# Designing a minibinder for a UspA domain-containing protein

Target, a UspA domain-containing protein: MIRMLIPVLDRRGAAEAARFAAFMFLERCVTEVELLEVLEPIDQGRAAAFHTRSSLVRLEKQAMLDALIDARAILEEAGVPYKWKRVFGSRIKAIAAYAATTQPDVMVIDASHMGFFRRLLTLAGLSTRTVTPVTMVH

Starting binder: MMSDEDKKKRKKVLEKMAEETLEQLRFVVKEAEENGILDTEEGREIYREVLKILFNILAILYQGIRELS

Predicted starting complex, target first:
């Protein structure tokens, strides 16, 4: 029995991770999937100058909801048993803390929209903070 | 650059590699569940490293298959 965690890191979504999960489920190698929505504060200097704090939080929540829709649709079409959870905080630390608590067997990161350095930093940040194996798809 | 015939040939190679790797993963999971290796922390660490390797290989093979599809 293999439980897979798929963090949704930004508004570009986790569709490639969901497709990989569907493939692994149909091959009977993964039995359930959990989508982890991570809400990170957008309190940036220039952005804050043009938006209220509540407006920035609302924009982030909307973008993450859109990102989650595609991954859910892929999993549902393939018949993958899944659930989703929401956490708030620093992206890498929140994911690692969640994995330490819930102990999934594997974590799959959708890196399809990440440059080389962002992939390296994300992998290193997660690998040093959790024992959960981390796999990237792109 | 790559012809449709070349893409089809390469895709079949990747699909065969993926099938073999999936069989190894199913075997590793079954053996771990039946042989008590998961009852110790050392056994769980070995299992996690094996899962890491196999999932990384499968992710690469799956990506290659999708690109050639």
């Amino acid at each position: 029995m293999i439980r897979m965690l798929i963090p949704v890191l930004d508004r570009r979504g986790a569709a490639e991770a969901a497709r990989f999960a569907a493939f692994m489920f149909l091959e009977r190698c993964v039995t359930e999937v959990e989508l982890l929505e991570v809400l990170e504060p957008i309190d940036q200097g220039r952005a804050a100058a043009f938006h209220t704090r509540s407006s920035l939080v609302r924009l982030e929540k909307q973008a993450m909801l859109d990102a989650l829709i595609d991954a859910r649709a892929i999993l549902e079409e393939a018949g993958v048993p899944y659930k989703w959870k929401r956490v708030f905080g620093s992206r890498i630390k929140a994911i690692a803390a969640y994995a330490a608590t819930t102990q999934p067997d594997v974590m799959v990161i959708d890196a399809s929209h990440m440059g080389f350095f962002r992939r390296l930093l994300t992998l290193a940040g997660l690998s040093t903070r959790t024992v959960t194996p981390v796999t990237m798809v792109h | 650059m790559m012809s449709d015939e070349d893409k089809k040939k390469r895709k079949k190679v990747l699909e065969k590699m993926a099938e073999e790797t999936l069989e190894q993963l199913r075997f590793v999971v079954k053996e771990a569940e039946e042989n008590g290796i998961l009852d110790t922390e050392e056994g769980r660490e070995i299992y996690r490293e094996v899962l890491k390797i196999l999932f990384n290989i499968l992710a690469i093979l799956y990506q290659g298959i999708r690109e050639l599809s």

All structures and outcomes here are computed predictions, unverified by experiment.

## Variant 1

Problem: Do R26A and Y62W affect how the binder holds the target?

Solution: Apparently not. Predicted binding is about the same, so the starting design remains the incumbent, the best so far. Ala26 gives up a salt bridge and backbone hydrogen bond to target Glu27. Trp62 keeps the tyrosine's contacts with target Arg19, Phe20 and Phe23 and adds Val137. The effects may cancel, or both may be small.

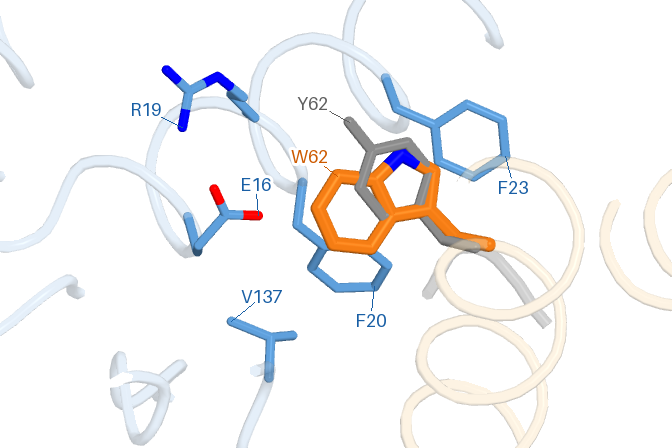
Y62W (old side chain gray, new orange) is shown with target Glu16, Arg19, Phe20, Phe23 and Val137 (blue). The close-ups each come from a single predicted structure, whose polar contacts are dashed; the text follows the consensus of the predictions, so the two can differ.

## Variant 2

Problem: Are Y47R and K52I worth making?

Solution: Probably not; binding is predicted to fall, and the incumbent stays. Tyr47 only grazes target Ile2, whereas Arg47 bonds to target Asp105 and the Met1 backbone. Ile52, like the lysine, rests against target Pro133. However, binder Asn56 loses its hydrogen bond to target Thr135, which may outweigh the new bonds.

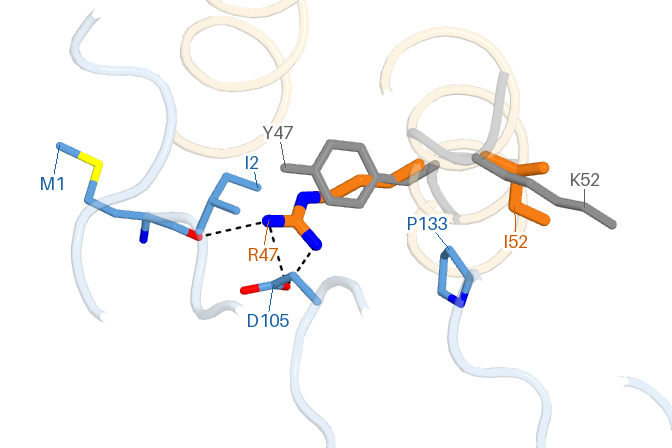
Y47R and K52I appear with target Met1, Ile2, Asp105 and Pro133.

## Variant 3

Problem: Would F55S with R66H make a stronger or weaker candidate?

Solution: Much weaker, by prediction, so both are dropped. Phe55, on the binder's second helix, nestles among target Ile2, Phe20, Met24, Val30 and Val106. Small, polar serine loses these contacts, His66 loses the salt bridge to target Glu16, and the binder sits differently. Either loss could be responsible.

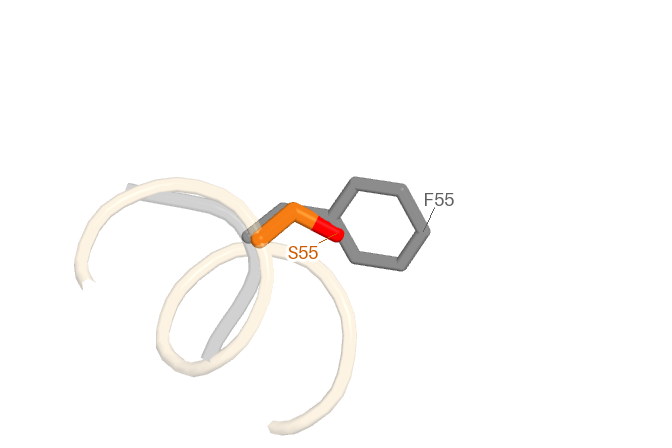
F55S is shown with the binders superimposed.

## Variant 4

Problem: Do L22W and Y62R alter binding?

Solution: They seem to: predicted binding weakens sharply, and the incumbent stands. Leu22, on the first helix, normally meets target Met24, Glu27 and Cys29. The variant cannot be placed reliably, so there are no new contacts to interpret. Tryptophan may be too bulky, and Arg62 may repel target Arg19.

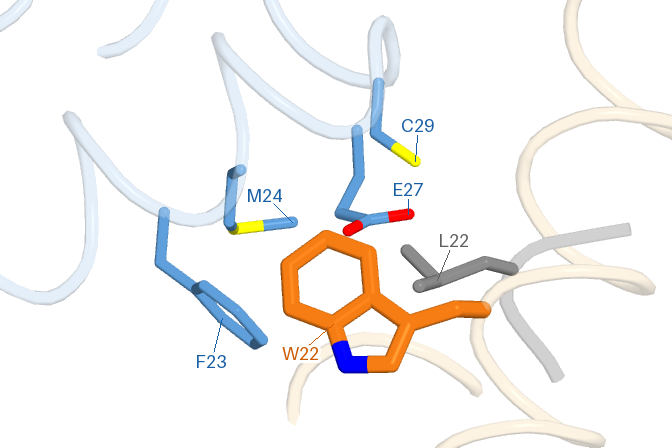
L22W appears with target Phe23, Met24, Glu27 and Cys29.

## Variant 5

Problem: Is K52R with Q63T worthwhile?

Solution: Probably, yes. A gain in binding is predicted, and this becomes the incumbent. Arg52 still lies against target Pro133. The shorter Thr63 surrenders glutamine's hydrogen bond to the target's His138 backbone, which binder Arg66 picks up, while binder Phe55 reaches target Thr135. This adjustment may explain the gain, though neither replacement can be credited alone.

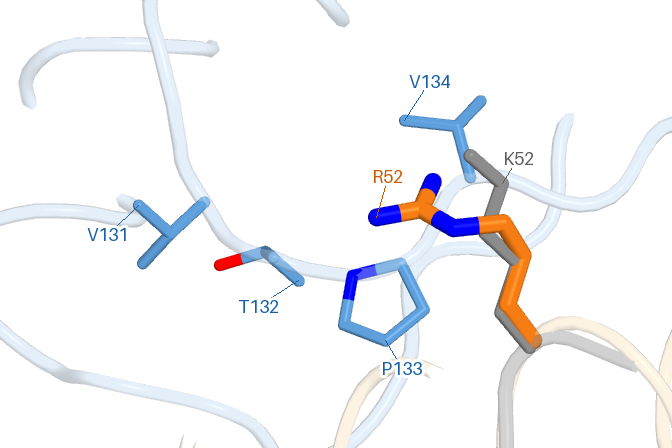
K52R appears with target Val131, Thr132, Pro133 and Val134.

## Variant 6

Problem: Would R48Y with L51D strengthen or weaken binding?

Solution: Binding is predicted to weaken greatly, so neither is kept. Position 48 loses target Val131 and Pro133, position 51 loses target Ile2, and the binder shifts. Burying a charged aspartate against isoleucine is probably costly, though the tyrosine may also contribute.

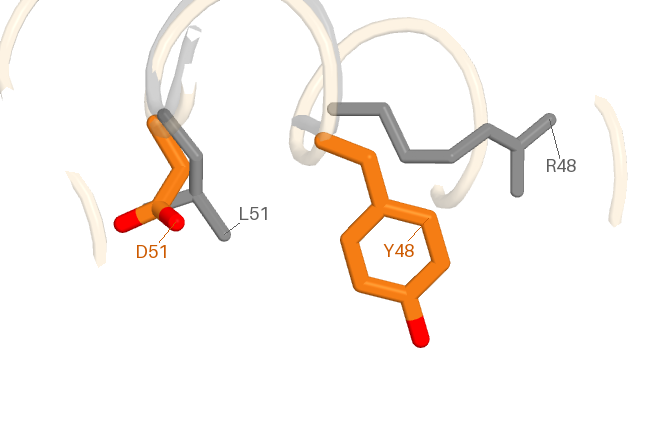
R48Y and L51D are shown with the binders superimposed.

## Variant 7

Problem: Do E45A and L58I make a difference to binding?

Solution: They seem to: modelled binding improves, giving a new incumbent. Position 45 has no lasting target contact before or after. Ile58 touches target Phe20 and Met24 as leucine does, while binder Leu22 gains target Phe23. Isoleucine's different branching may refine the fit, or alanine may stabilize the helix.

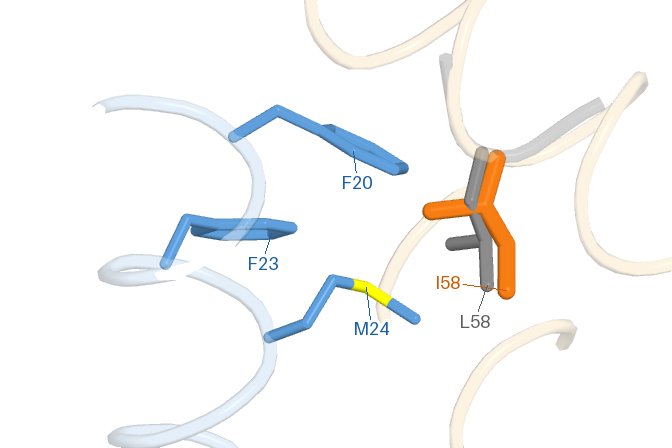
L58I appears with target Phe20, Phe23 and Met24.

## Variant 8

Problem: Are R66K and E67D worth adopting?

Solution: Not for binding; little change is expected, and the incumbent stays. Lys66 preserves the salt bridge to target Glu16 and hydrogen-bonds to the His138 backbone, suggesting that either positive side chain serves. Neither acid at position 67 steadily engages the target.

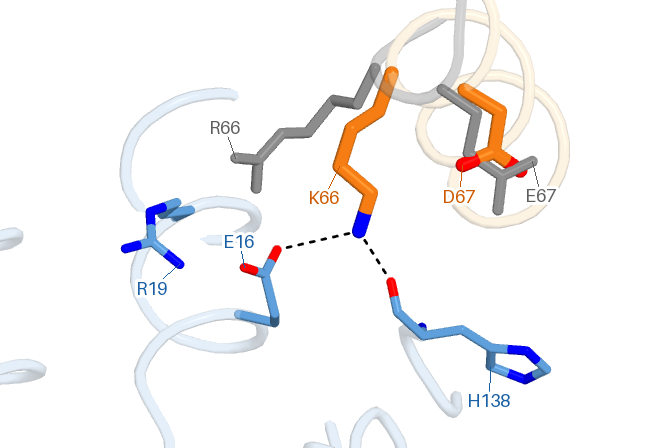
R66K and E67D appear with target Glu16, Arg19 and His138.

## Variant 9

Problem: Is the R48T, R66P variant a stronger or weaker candidate?

Solution: Far weaker, by prediction, and it is set aside. Thr48 keeps target Pro133 but loses Val131. Pro66 forfeits the salt bridge to target Glu16 and may distort the helix. Binder Tyr62 also loses target Arg19, and a new contact between binder Leu68 and target Phe23 apparently cannot compensate.

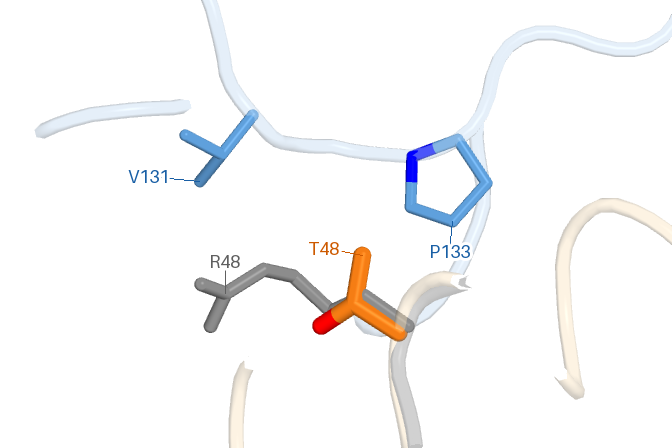
R48T appears with target Val131 and Pro133.

## Variant 10

Problem: Do L22E and F55M affect binding?

Solution: It seems so: computed binding drops steeply, and the incumbent remains. Glu22 loses target Met24 and brings negative charge beside target Glu27, whose salt bridge with binder Arg26 disappears. Met55 keeps target Phe20, Met24 and Val106 but misses Val30 and Thr135. Repulsion and thinner packing plausibly both matter.

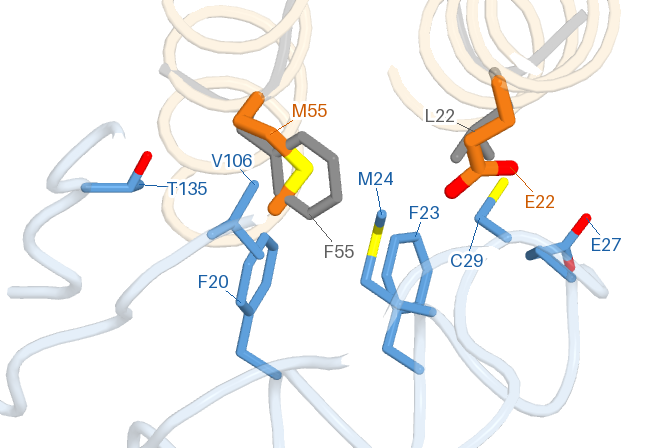
F55M and L22E appear with target Phe20, Phe23, Met24, Glu27, Cys29, Val106 and Thr135.

## Variant 11

Problem: Is it worth introducing R10L and K16P?

Solution: Not for binding, which is expected to stay about level; neither is retained. Both first-helix positions lack lasting target contacts before and after, although binder Tyr62 loses target Arg19. Proline usually disrupts helices, so its tolerance here may reflect a location outside the interface.

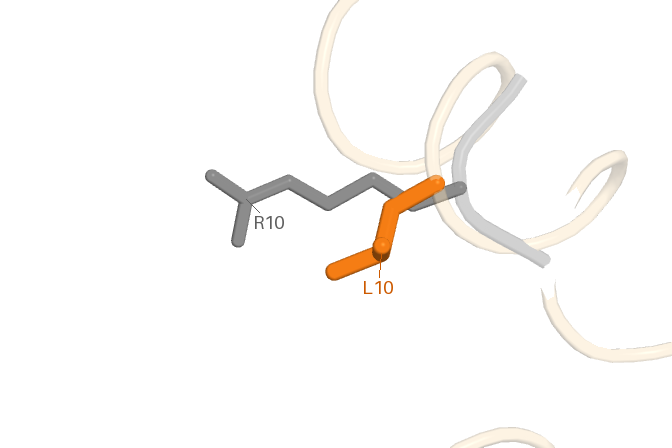
R10L is shown with no target residue close enough to draw.

## Variant 12

Problem: Would E33M with R48Q bind more or less strongly?

Solution: Much less strongly, the prediction says, so the incumbent holds. Met33 lacks glutamate's hydrogen bond to the target's Met1 backbone, and Gln48 merely brushes target Val131 and Pro133. Binder Leu51 and Tyr62 also lose target Ile2 and Arg19, respectively, suggesting wider loosening.

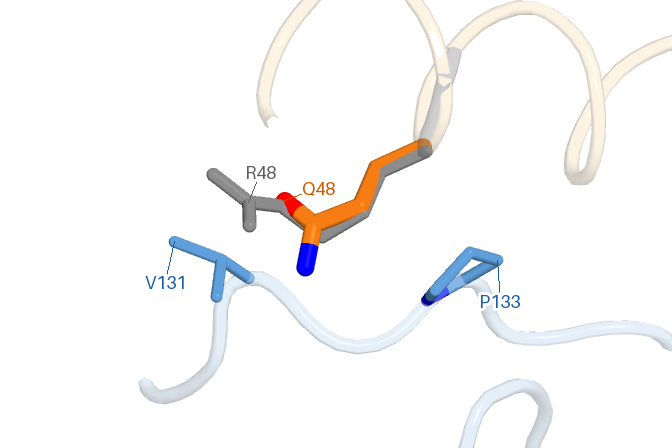
R48Q appears with target Val131 and Pro133.

## Variant 13

Problem: Does pairing R48Q with F55L change binding?

Solution: It seems to: predicted binding is far weaker, and the pair is discarded. The binder settles differently, with Gln48 off target Val131 and Pro133, and Leu55 off the hydrophobic patch around target Phe20. Leucine may be too small to replace the ring, but its effect is not isolated.

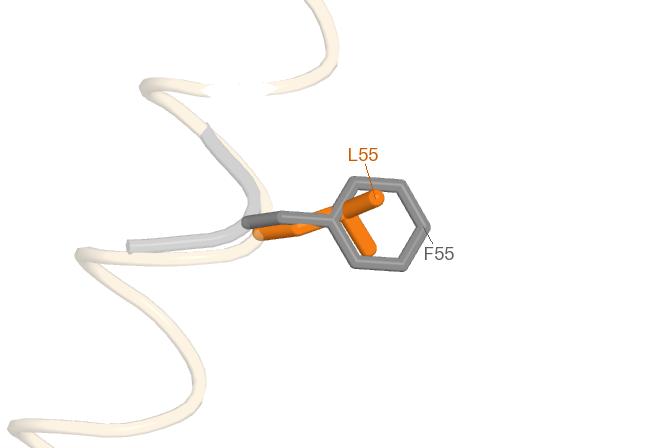
F55L is shown with the binders superimposed.

## Variant 14

Problem: Are L22D and L25F worthwhile?

Solution: Probably not; a large fall in binding is predicted, and the incumbent stays. Phe25 adds target Ile2 and Met24 to leucine's contact with Cys29. However, Asp22 loses target Phe23 and Met24 and sits near the similarly charged Glu27, whose salt bridge with binder Arg26 breaks. As with Glu22, an acid seems poorly suited here.

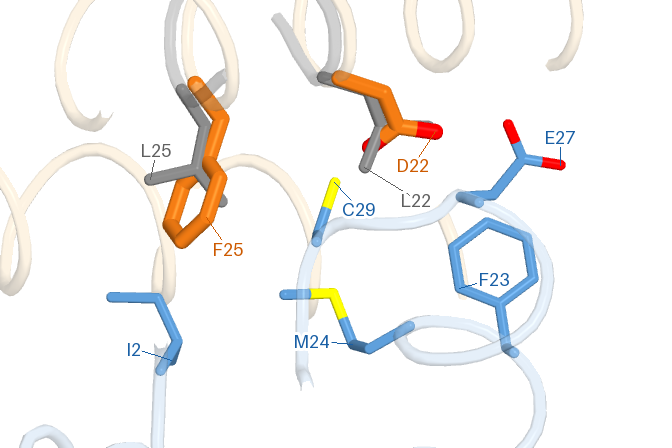
L22D and L25F appear with target Ile2, Phe23, Met24, Glu27 and Cys29.

## Variant 15

Problem: Would F55A with R66P give a stronger or weaker binder?

Solution: A far weaker one is predicted, so neither is kept. No dependable arrangement of the complex emerges, leaving the new contacts unknown. Presumably, removing both the ring that covers the target's hydrophobic patch and the charge that pairs with target Glu16 leaves too little anchorage.

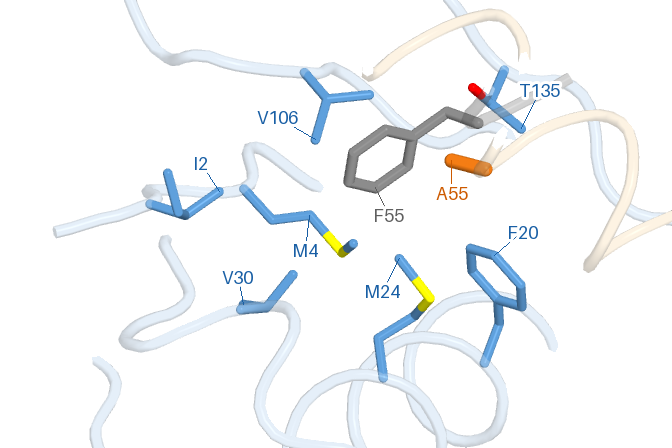
F55A appears with target Ile2, Met4, Phe20, Met24, Val30, Val106 and Thr135.

## Variant 16

Problem: Do L22I and F55L influence binding?

Solution: They appear to: modelled binding weakens greatly, leaving the incumbent in place. Ile22 keeps target Phe23 and Glu27 but loses Met24 and Cys29. Of phenylalanine's partners, Leu55 retains only target Val106. Both replacements are hydrophobic, so size and shape probably matter too.

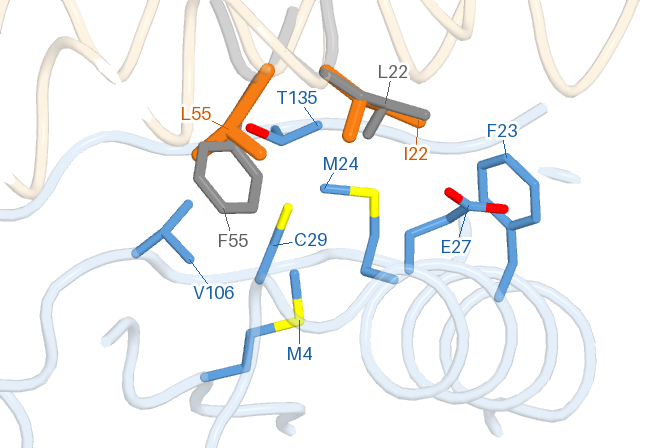
F55L and L22I appear with target Met4, Phe23, Met24, Glu27, Cys29, Val106 and Thr135.

## Variant 17

Problem: Are A18L and Q24I worth making?

Solution: Probably, yes. Binding is predicted to improve, and both join the incumbent. Leu18, on the first helix, reaches target Phe23, which alanine does not. Position 24 makes no lasting target contact either way, and binder Tyr62 loses target Arg19. Extra hydrophobic coverage of Phe23 is a plausible explanation, although Ile24 could contribute indirectly.

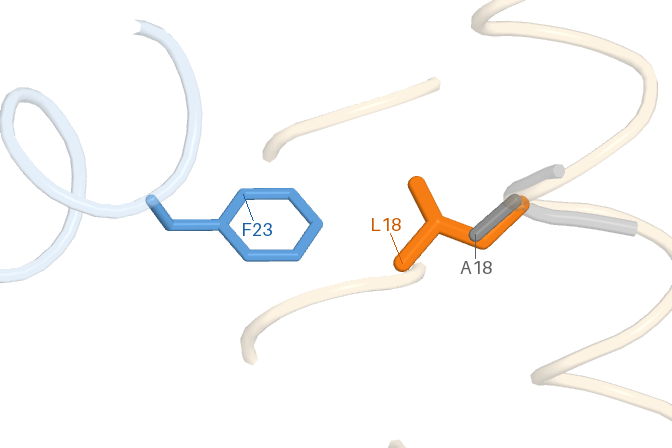
A18L appears with target Phe23.

## What this target wants

The best design carries A18L, Q24I, E45A, K52R, L58I and Q63T. It is predicted to bind far better than the start, with a confidently modelled interface.

Final binder: MMSDEDKKKRKKVLEKMLEETLEILRFVVKEAEENGILDTEEGRAIYREVLRILFNIIAILYTGIRELS

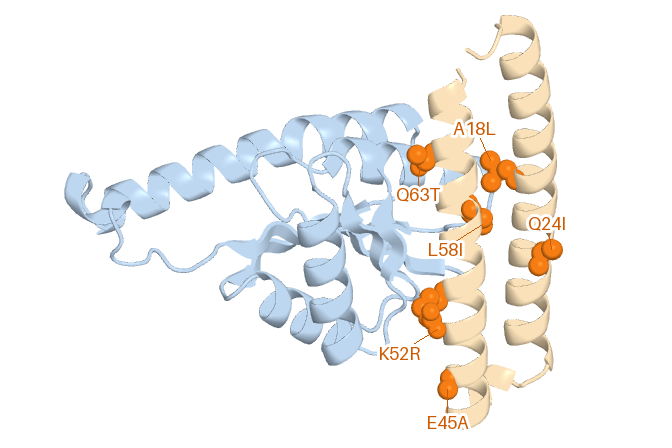
The final complex shows the target in pale blue, the binder in pale orange and the replaced side chains as orange spheres.

The predictions favor a hydrophobic center, with aromatic Phe55 against target Phe20, Met24, Val30 and Val106, and Leu22 against target Phe23, Met24 and Cys29. Around them, binder Leu18, Ile58, Ala59 and an aromatic residue at 62 cover the target's Phe20 and Phe23 between them, while binder Val29 and Leu51 cover target Ile2.

At the edges, they favor Arg48 along target Val131 and Pro133, arginine or lysine at 66 opposite target Glu16, and hydrogen bonds from binder Glu33 and Asn56 to target Met1 and Thr135, respectively.

They argue against smaller or nonaromatic residues at 55, acids at 22 or 51, reshaping Leu22, replacing Arg48 and removing the charge at 66. Because the replacements all come in pairs, each single-position preference remains an inference.